# Shaping a minibinder against O-acetyl-ADP-ribose deacetylase

The surface that this binder covers on O-acetyl-ADP-ribose deacetylase is mostly loops. It includes a glycine-rich stretch with exposed backbone, a hydrophobic patch of valine, isoleucine and tyrosine, and several arginines. The 69-residue minibinder lays two helices across it. All structures and outcomes here are in silico predictions, with binding judged by a model's score for the interface rather than by experiment.

Target sequence: MTAITLVQGDITEQTADAIVNAANSSLLGGGGVDGAIHRRGGPAILEECRKLRASVYGGGLPTGRAVATTAGKLNAAHVIHTVGPVWTPGEDRSALLASCYRQSLRIAAELGARTVAFPAISTGIYGWPIADGARIAVRTVREAAAPPVEEVRFVLFDQEAYDAFEAALAEPAKPAKPARH

Starting binder: MKKIIKKIKKLIKKLQKIQDELSEINEEIWELDEDDENKEELLREVQIMQKDVHYMMDKGNELIDILEQ

This is the structural model for those sequences.
């Protein structure tokens, strides 16, 4: 059973096996969490991102996908970069946002991570309403987290985000549909 | 329809190059002194540009999906 915990704070100051970055398709840096991760983690992260952009992700990292790099000077073994969708009224891109959490957890498990720290993906300038983003994040993590991952920590920048994730956690989990084979 | 899809794919590649250049500009802005009174605003404005470019790329891929049906 994977624990889900909430912290209000700076994700770059966390100690975890993997830290998730809200990246853009360039993998070459941005603002917000992305900027902070590259600043605090030092140049090794960007150097690996450039190698990925020169090879397997020559066209950029697609929306809903994830890829791991070194964590550089961060207190983690890995950074997992994922690219969230831009929110727009009238279009339902929830599956892409869920894919960010699911793909990051898959990679974390492949890396042997026991603790994974996530920011709120797509809820800053990308415009995802925080309450809905929190619901998608919590539901996806409840469904997808599996061994060896023992803790998923949501690291929220401010009180509004923290309250939204707290409210999402207070909602009962939807019963899983039985697998069919 | 293959000609239109090819043009849209070329457009998406151009948008990815613009996204890459915005990341380079973003890095240069991060190197400004913390005392620079405009630094935070510049970072925010570049982030808005990055978001807009991302949205255009996603719309381009959606157009391709429609045309390939």
């Amino acid at each position: 059973m994977t624990a889900i915990t909430l912290v209000q704070g700076d994700i770059t100051e966390q100690t975890a096996d993997a830290i998730v970055n809200a990246a853009n398709s360039s993998l070459l840096g941005g603002g917000g969490v992305d900027g902070a991760i590259h600043r605090r983690g030092g140049p090794a992260i960007l150097e690996e991102c450039r190698k990925l952009r020169a090879s397997v992700y020559g066209g950029g990292l697609p929306t809903g996908r994830a890829v791991a790099t070194t964590a550089g000077k961060l207190n983690a073994a890995h950074v997992i970069h994922t690219v969230g969708p831009v929110w727009t009224p009238g279009e339902d891109r929830s599956a892409l946002l869920a894919s960010c959490y699911r793909q990051s957890l898959r990679i974390a498990a492949e890396l042997g991570a026991r603790t994974v720290a996530f920011p709120a993906i797509s809820t800053g300038i990308y415009g995802w309403p925080i309450a809905d983003g929190a619901r998608i994040a919590v539901r996806t993590v409840r469904e997808a987290a599996a061994p060896p991952v023992e803790e998923v920590r949501f690291v929220l920048f401010d009180q509004e985000a923290y309250d939204a994730f707290e409210a999402a956690l207070a909602e009962p989990a939807k019963p899983a549909k039985p697998a069919r084979h | 329809m293959k000609k239109i899809i090819k043009k849209i794919k070329k457009l998406i590649k151009k948008l990815q190059k613009i996204q890459d250049e915005l990341s380079e500009i973003n890095e240069e802005i991060w190197e400004l002194d913390e005392d620079d009174e405009n630094k935070e605003e510049l970072l925010r404005e570049v982030q808005i540009m990055q978001k807009d470019v991302h949205y255009m790329m996603d719309k381009g891929n959606e157009l391709i999906d429609i045309l390939e049906q």

Each mutant is built on, and compared with, the best design so far, called the incumbent. Replacements are always in the binder.

## The glycine loop and the edges of the site

What does N26S do in helix 1, where the binder's Asn26 rests on target Gly30 and hydrogen-bonds to its backbone? The mutant outperforms the starting design in silico and becomes the incumbent. Serine stays against Gly30 without the hydrogen bond, and binder Gln50 loses its bond to the target's Gly29 backbone. These losses do not explain the gain, though a smaller side chain may fit the loop more easily.

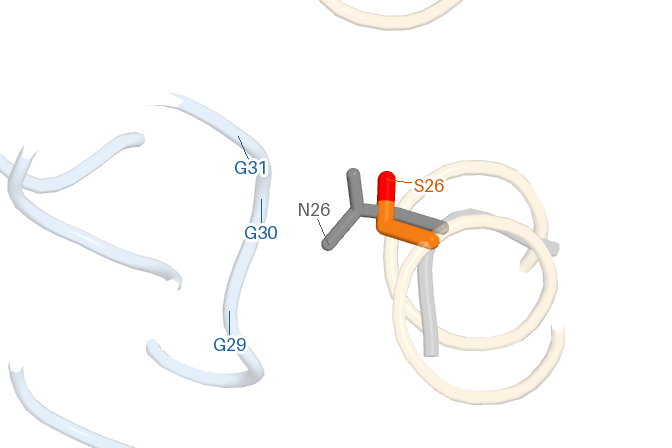
N26S beside target Gly29, Gly30 and Gly31, with the old side chain gray, the new one orange and the target's residues blue. Each close-up shows one of several predicted models, with close polar atoms joined by dashes; only those that persist from model to model count as bonds in the text.

How does N61K fare, given that Asn61 in the binder's helix 2 has no steady contact with the target? It is predicted to be neutral, and the incumbent stays. Lysine only grazes target Pro62, so the position probably lies too far out to matter much.

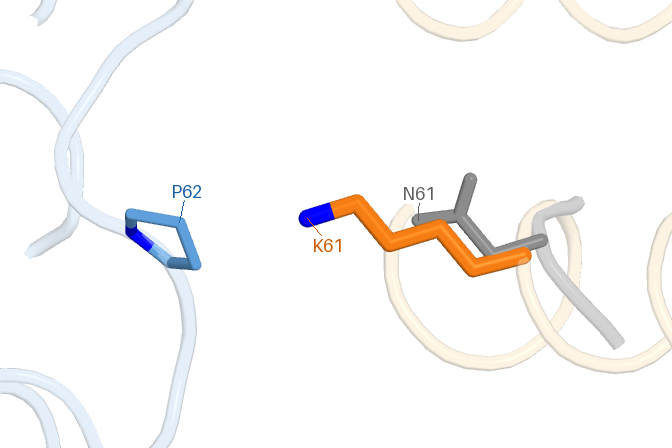
N61K near target Pro62.

What follows from Q19F with K59G, when binder Gln19 lies against target Asn24 and binder Lys59 forms a salt bridge with target Glu91? The mutant is far inferior by the score and is dropped. Phenylalanine touches target Asn24 and Ser26, but glycine gives up the salt bridge, and helix 1 loses contacts with target Gly29, Gly30 and Arg39. Either the bulky ring or a helix-loosening glycine could be responsible.

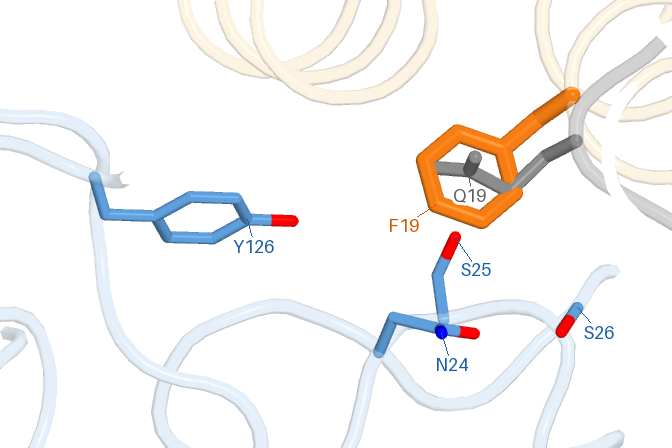
Q19F among target Asn24, Ser25, Ser26 and Tyr126.

## The serine loop and the flanking arginines

What happens with Q16W and H54I together? The binder's Gln16 hydrogen-bonds to target Ser25 and touches Gly59, while its His54 bonds to target Thr63 and Tyr126 and lies against Val86. The pair is predicted to be strongly deleterious and is discarded. The model cannot place this mutant reliably. Tryptophan may crowd the loops, and isoleucine cannot make histidine's hydrogen bonds, but the two effects cannot be separated.

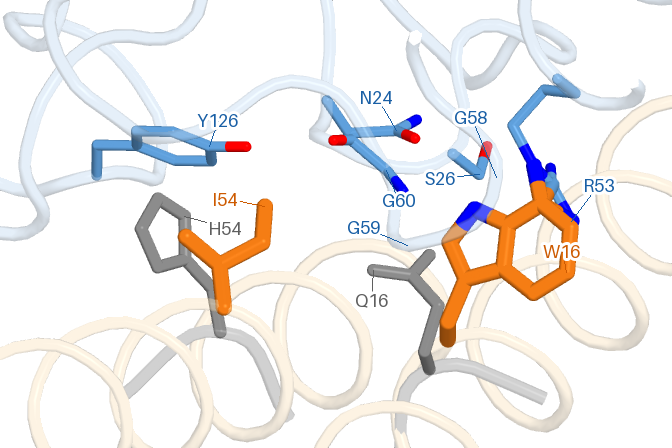
Q16W and H54I, with target Asn24, Ser26, Arg53, Gly59 and Tyr126.

Where does W30Y with Q47E lead? Binder Trp30 hydrogen-bonds to the target's Gly30 backbone and covers Gly35 and Arg39, and binder Gln47 sits against target Gly31 and Ile125. This mutant underperforms in silico, so the incumbent remains. Glutamate keeps both neighbors, but tyrosine retains only Arg39, and binder Glu27 loses its salt bridge to that arginine. The missing indole is a plausible cause, although the new charge may contribute.

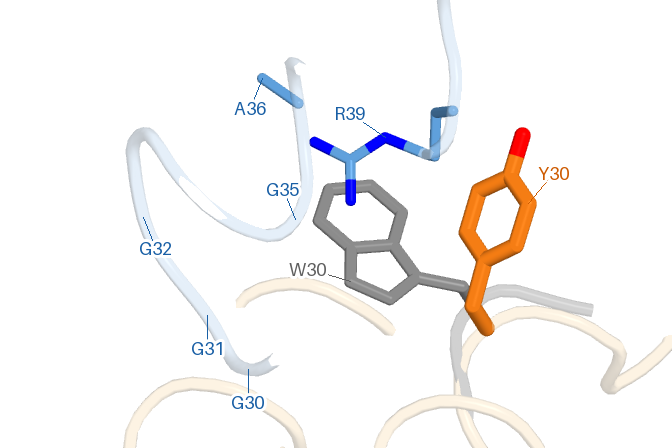
W30Y facing target Gly30, Gly35, Ala36 and Arg39.

How do D20K and S26T play out, with binder Asp20 touching target Leu28 and pairing with Arg53, and binder Ser26 resting on target Gly30? By the score the mutant is greatly inferior, and it is set aside. Lysine still touches Leu28 and threonine still touches Gly30, but the salt bridge is gone, and binder Gln19 replaces Gln16 as the partner of target Ser25. A positive charge near Arg53 is probably unwelcome, though threonine's branch could also hurt.

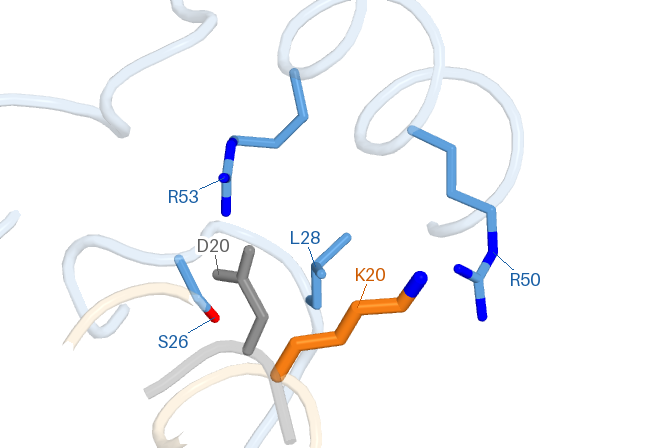
D20K beside target Leu28, Arg50 and Arg53.

What about Q19N, which shortens the binder glutamine lying on target Asn24? The score is essentially unchanged, and the replacement is not kept. Asparagine hydrogen-bonds to target Asn24 and Ser25, and binder Asp58 settles against target Arg93. The new bonds may merely replace ones these polar groups would make with water.

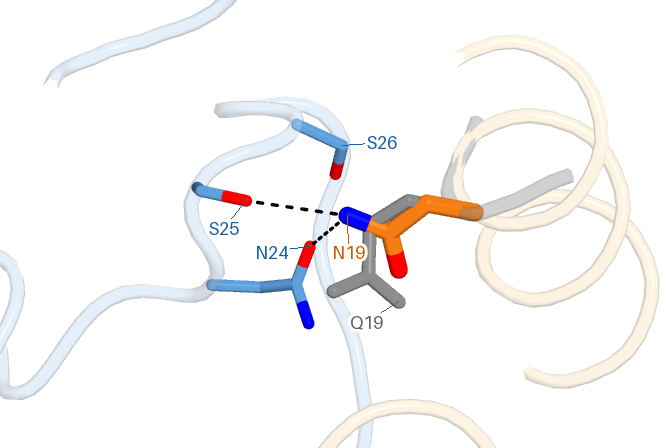
Q19N with target Asn24, Ser25 and Ser26.

What does Q16L make of the spot where binder Gln16 bonds to target Ser25 and touches Gly59? It performs on a par with the incumbent in silico and is not adopted. Leucine lies against target Arg53, Gly59 and Gly60. Binder Gln50 regains its bond to target Gly29, while binder Glu27 loses target Arg39. The bond to Ser25 appears dispensable, or at least exchangeable for nonpolar contact.

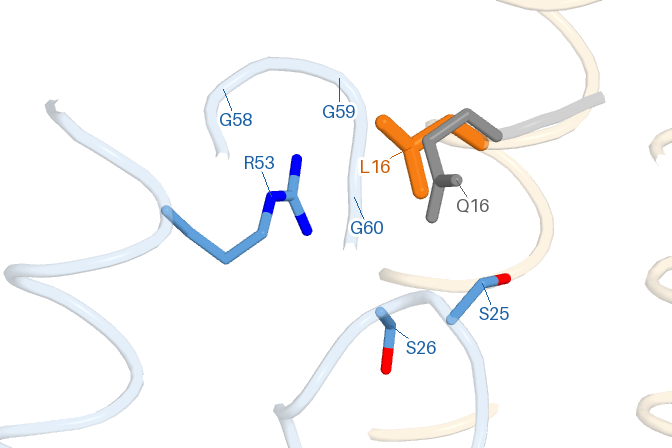
Q16L near target Ser25, Arg53, Gly59 and Gly60.

## Around target Tyr126 and Gly30

What is the effect of H54N alone, replacing the binder histidine that bonds to target Thr63 and Tyr126 and touches Val86? The mutant underperforms severely in silico and is rejected. No dependable bound arrangement emerges, so there are no contacts to explain the loss. Position 54 is evidently sensitive, and being able to hydrogen-bond seems not to be enough.

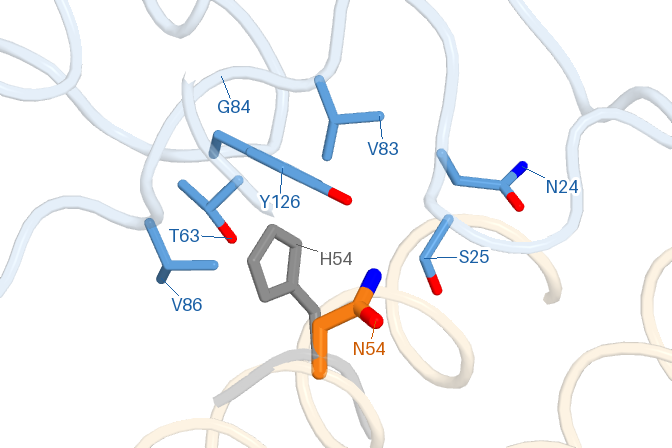
H54N laid onto the earlier design's pose, with target Asn24, Ser25, Thr63, Val86 and Tyr126.

How does S26K combine with W30T, when the binder's Ser26 and Trp30 both meet target Gly30 and the tryptophan also spans Gly35 and Arg39? The prediction is sharply deleterious, leaving the incumbent in place. Lysine bonds to the Gly30 backbone, but threonine makes no lasting contact, and binder Glu27 parts from target Arg39. Losing the large ring is the likelier cause, although lysine is not cleared.

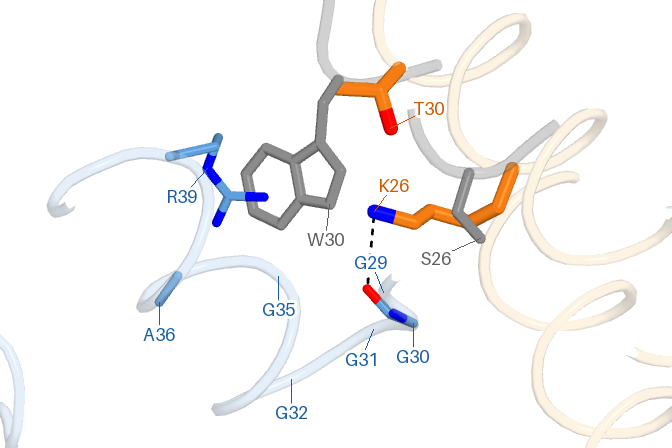
S26K and W30T along target Gly29 to Gly32, Gly35 and Arg39.

What comes of D20A with Q47K, given binder Asp20's salt bridge to target Arg53 and binder Gln47's place against target Gly31 and Ile125? The result is much inferior by the score, and neither replacement is retained. The binder's position on the target becomes uncertain. Alanine cannot pair with Arg53, and lysine brings a charge to a largely nonpolar spot, so either may be at fault.

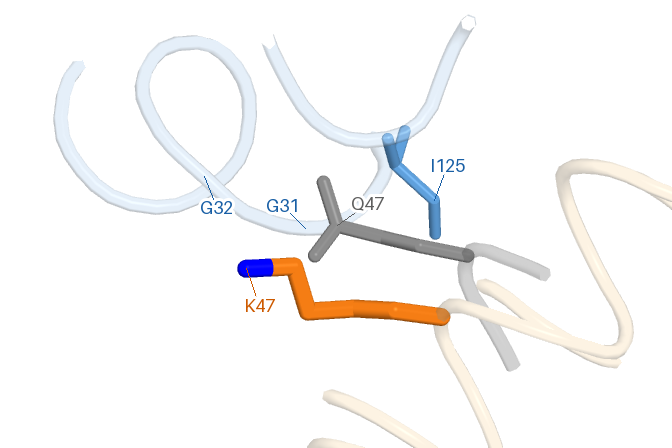
Q47K beside target Gly31, Gly32 and Ile125.

What do K51R and H54D do to helix 2? Binder Lys51 lies across target Val86, Ile125 and Tyr126, and binder His54 bonds to target Thr63 and Tyr126. The pair is predicted to be beneficial, and this mutant becomes the incumbent.

Arginine keeps lysine's neighbors and adds a hydrogen bond to the Ile125 backbone. Aspartate gives up Thr63 and Val86, keeps a bond to Tyr126, touches target Asn24, and bonds to both the side chain and backbone of target Ser25. Binder Ser26 and Gln47 gain bonds to the backbone of target Gly30 and Gly31, respectively, while binder Gln16 loses target Ser25 and binder Glu27 loses target Arg39. A carboxylate may suit this cluster of hydrogen-bond donors better than asparagine's neutral amide, but neither replacement can be credited alone.

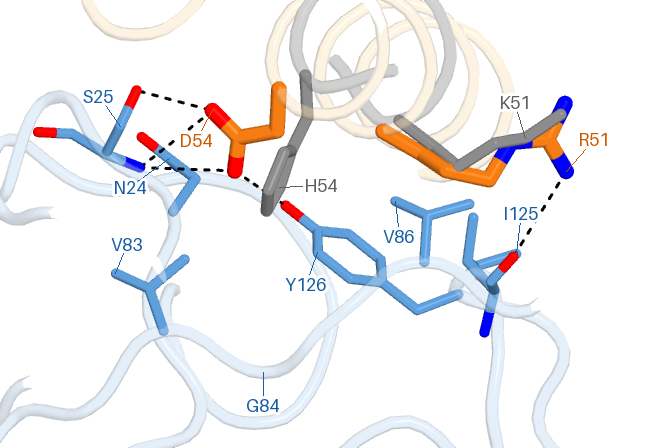
K51R and H54D among target Asn24, Ser25, Val86, Ile125 and Tyr126.

## Both sides of the glycine loop

How does Q47M compare, now that binder Gln47 bonds to the target's Gly31 backbone as well as touching Ile125? It is neutral by the score and is not carried forward. Methionine lies against target Gly31, Gly32 and Ile125, and the extra contact may offset the lost hydrogen bond.

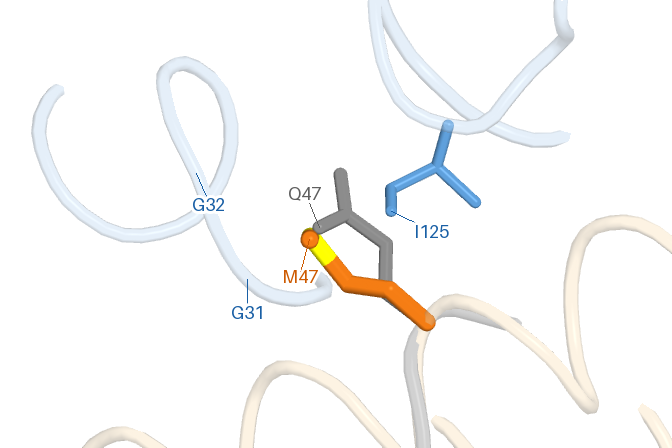
Q47M against target Gly31, Gly32 and Ile125.

What happens under S23M and W30D? Binder Ser23 touches target Leu28 and bonds to target Ser26 and the Gly29 backbone, while binder Trp30 meets target Gly30, Gly35 and Arg39. The mutant underperforms by a wide margin in silico and is abandoned. Methionine touches Gly29 and Gly30 without hydrogen bonding, and aspartate only brushes Arg39 despite its opposite charge. Binder Ser26 and Gln47 also lose their backbone bonds, suggesting that one or both replacements unseat the binder from this loop.

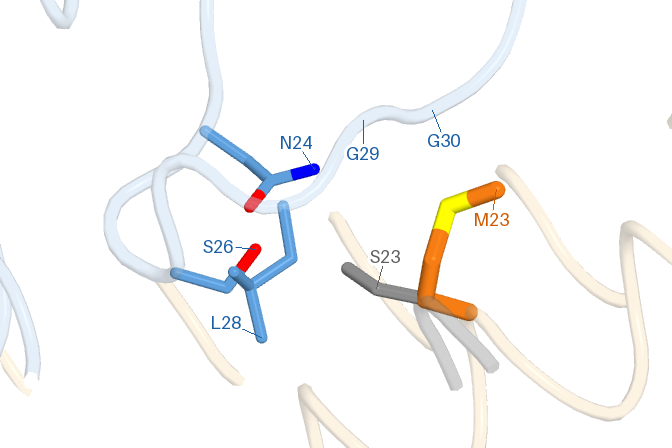
S23M beside target Ser26, Leu28, Gly29 and Gly30.

And E27W with Q47M, where binder Glu27 now pairs with target Arg50 and binder Gln47 meets target Gly31 and Ile125? The predicted effect is neutral, so the incumbent stands. Tryptophan bonds to the target's Leu28 backbone and touches His38 and Leu46, and methionine repeats its earlier contacts. Binder Ser26 loses its bond to target Gly30, and binder Asp54 packs less against target Tyr126. Since Q47M alone is neutral, E27W seems to be roughly an even trade.

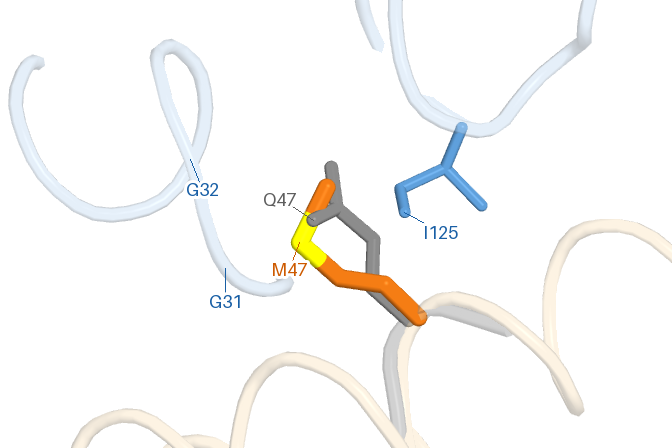
Q47M with target Gly31, Gly32 and Ile125.

## What this target wants from a binder

The best design overall carries N26S, K51R and H54D. It is superior to the start by the score, and its interface is predicted with confidence.

Final binder: MKKIIKKIKKLIKKLQKIQDELSEISEEIWELDEDDENKEELLREVQIMQRDVDYMMDKGNELIDILEQ

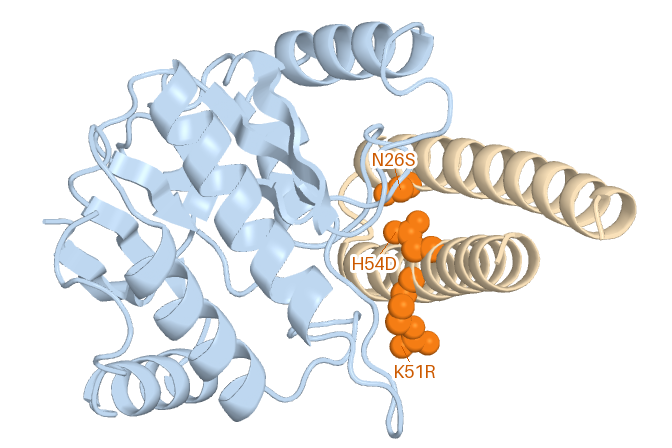
The whole final complex, with the target pale blue, the binder pale orange and the side chains that differ from the start as orange spheres.

On helix 1, the predictions favor small polar side chains at binder positions 23 and 26 against the glycine loop. They also favor an acid at 20 facing target Arg53, and tryptophan at 30 over target Gly35 and Arg39. Only the serine at 26 is supported by a single replacement, and the rest is inferred from pairs.

On helix 2, they favor arginine at 51, along the target's Val86, Ile125 and Tyr126 patch, together with aspartate at 54, bonded to target Ser25 and Tyr126. Uncharged glutamine or methionine suits position 47. Binder Asp58 and Glu62 pair with target Arg93, and binder Lys59 with target Glu91, throughout the retained designs' starting and final forms.

Positions 16, 19, 27 and 61 each accept a replacement with no predicted gain. The predictions argue against asparagine at 54 and, less directly, against isoleucine there, a charge at 47, glycine at 59, shrinking Trp30 or removing the acid at 20.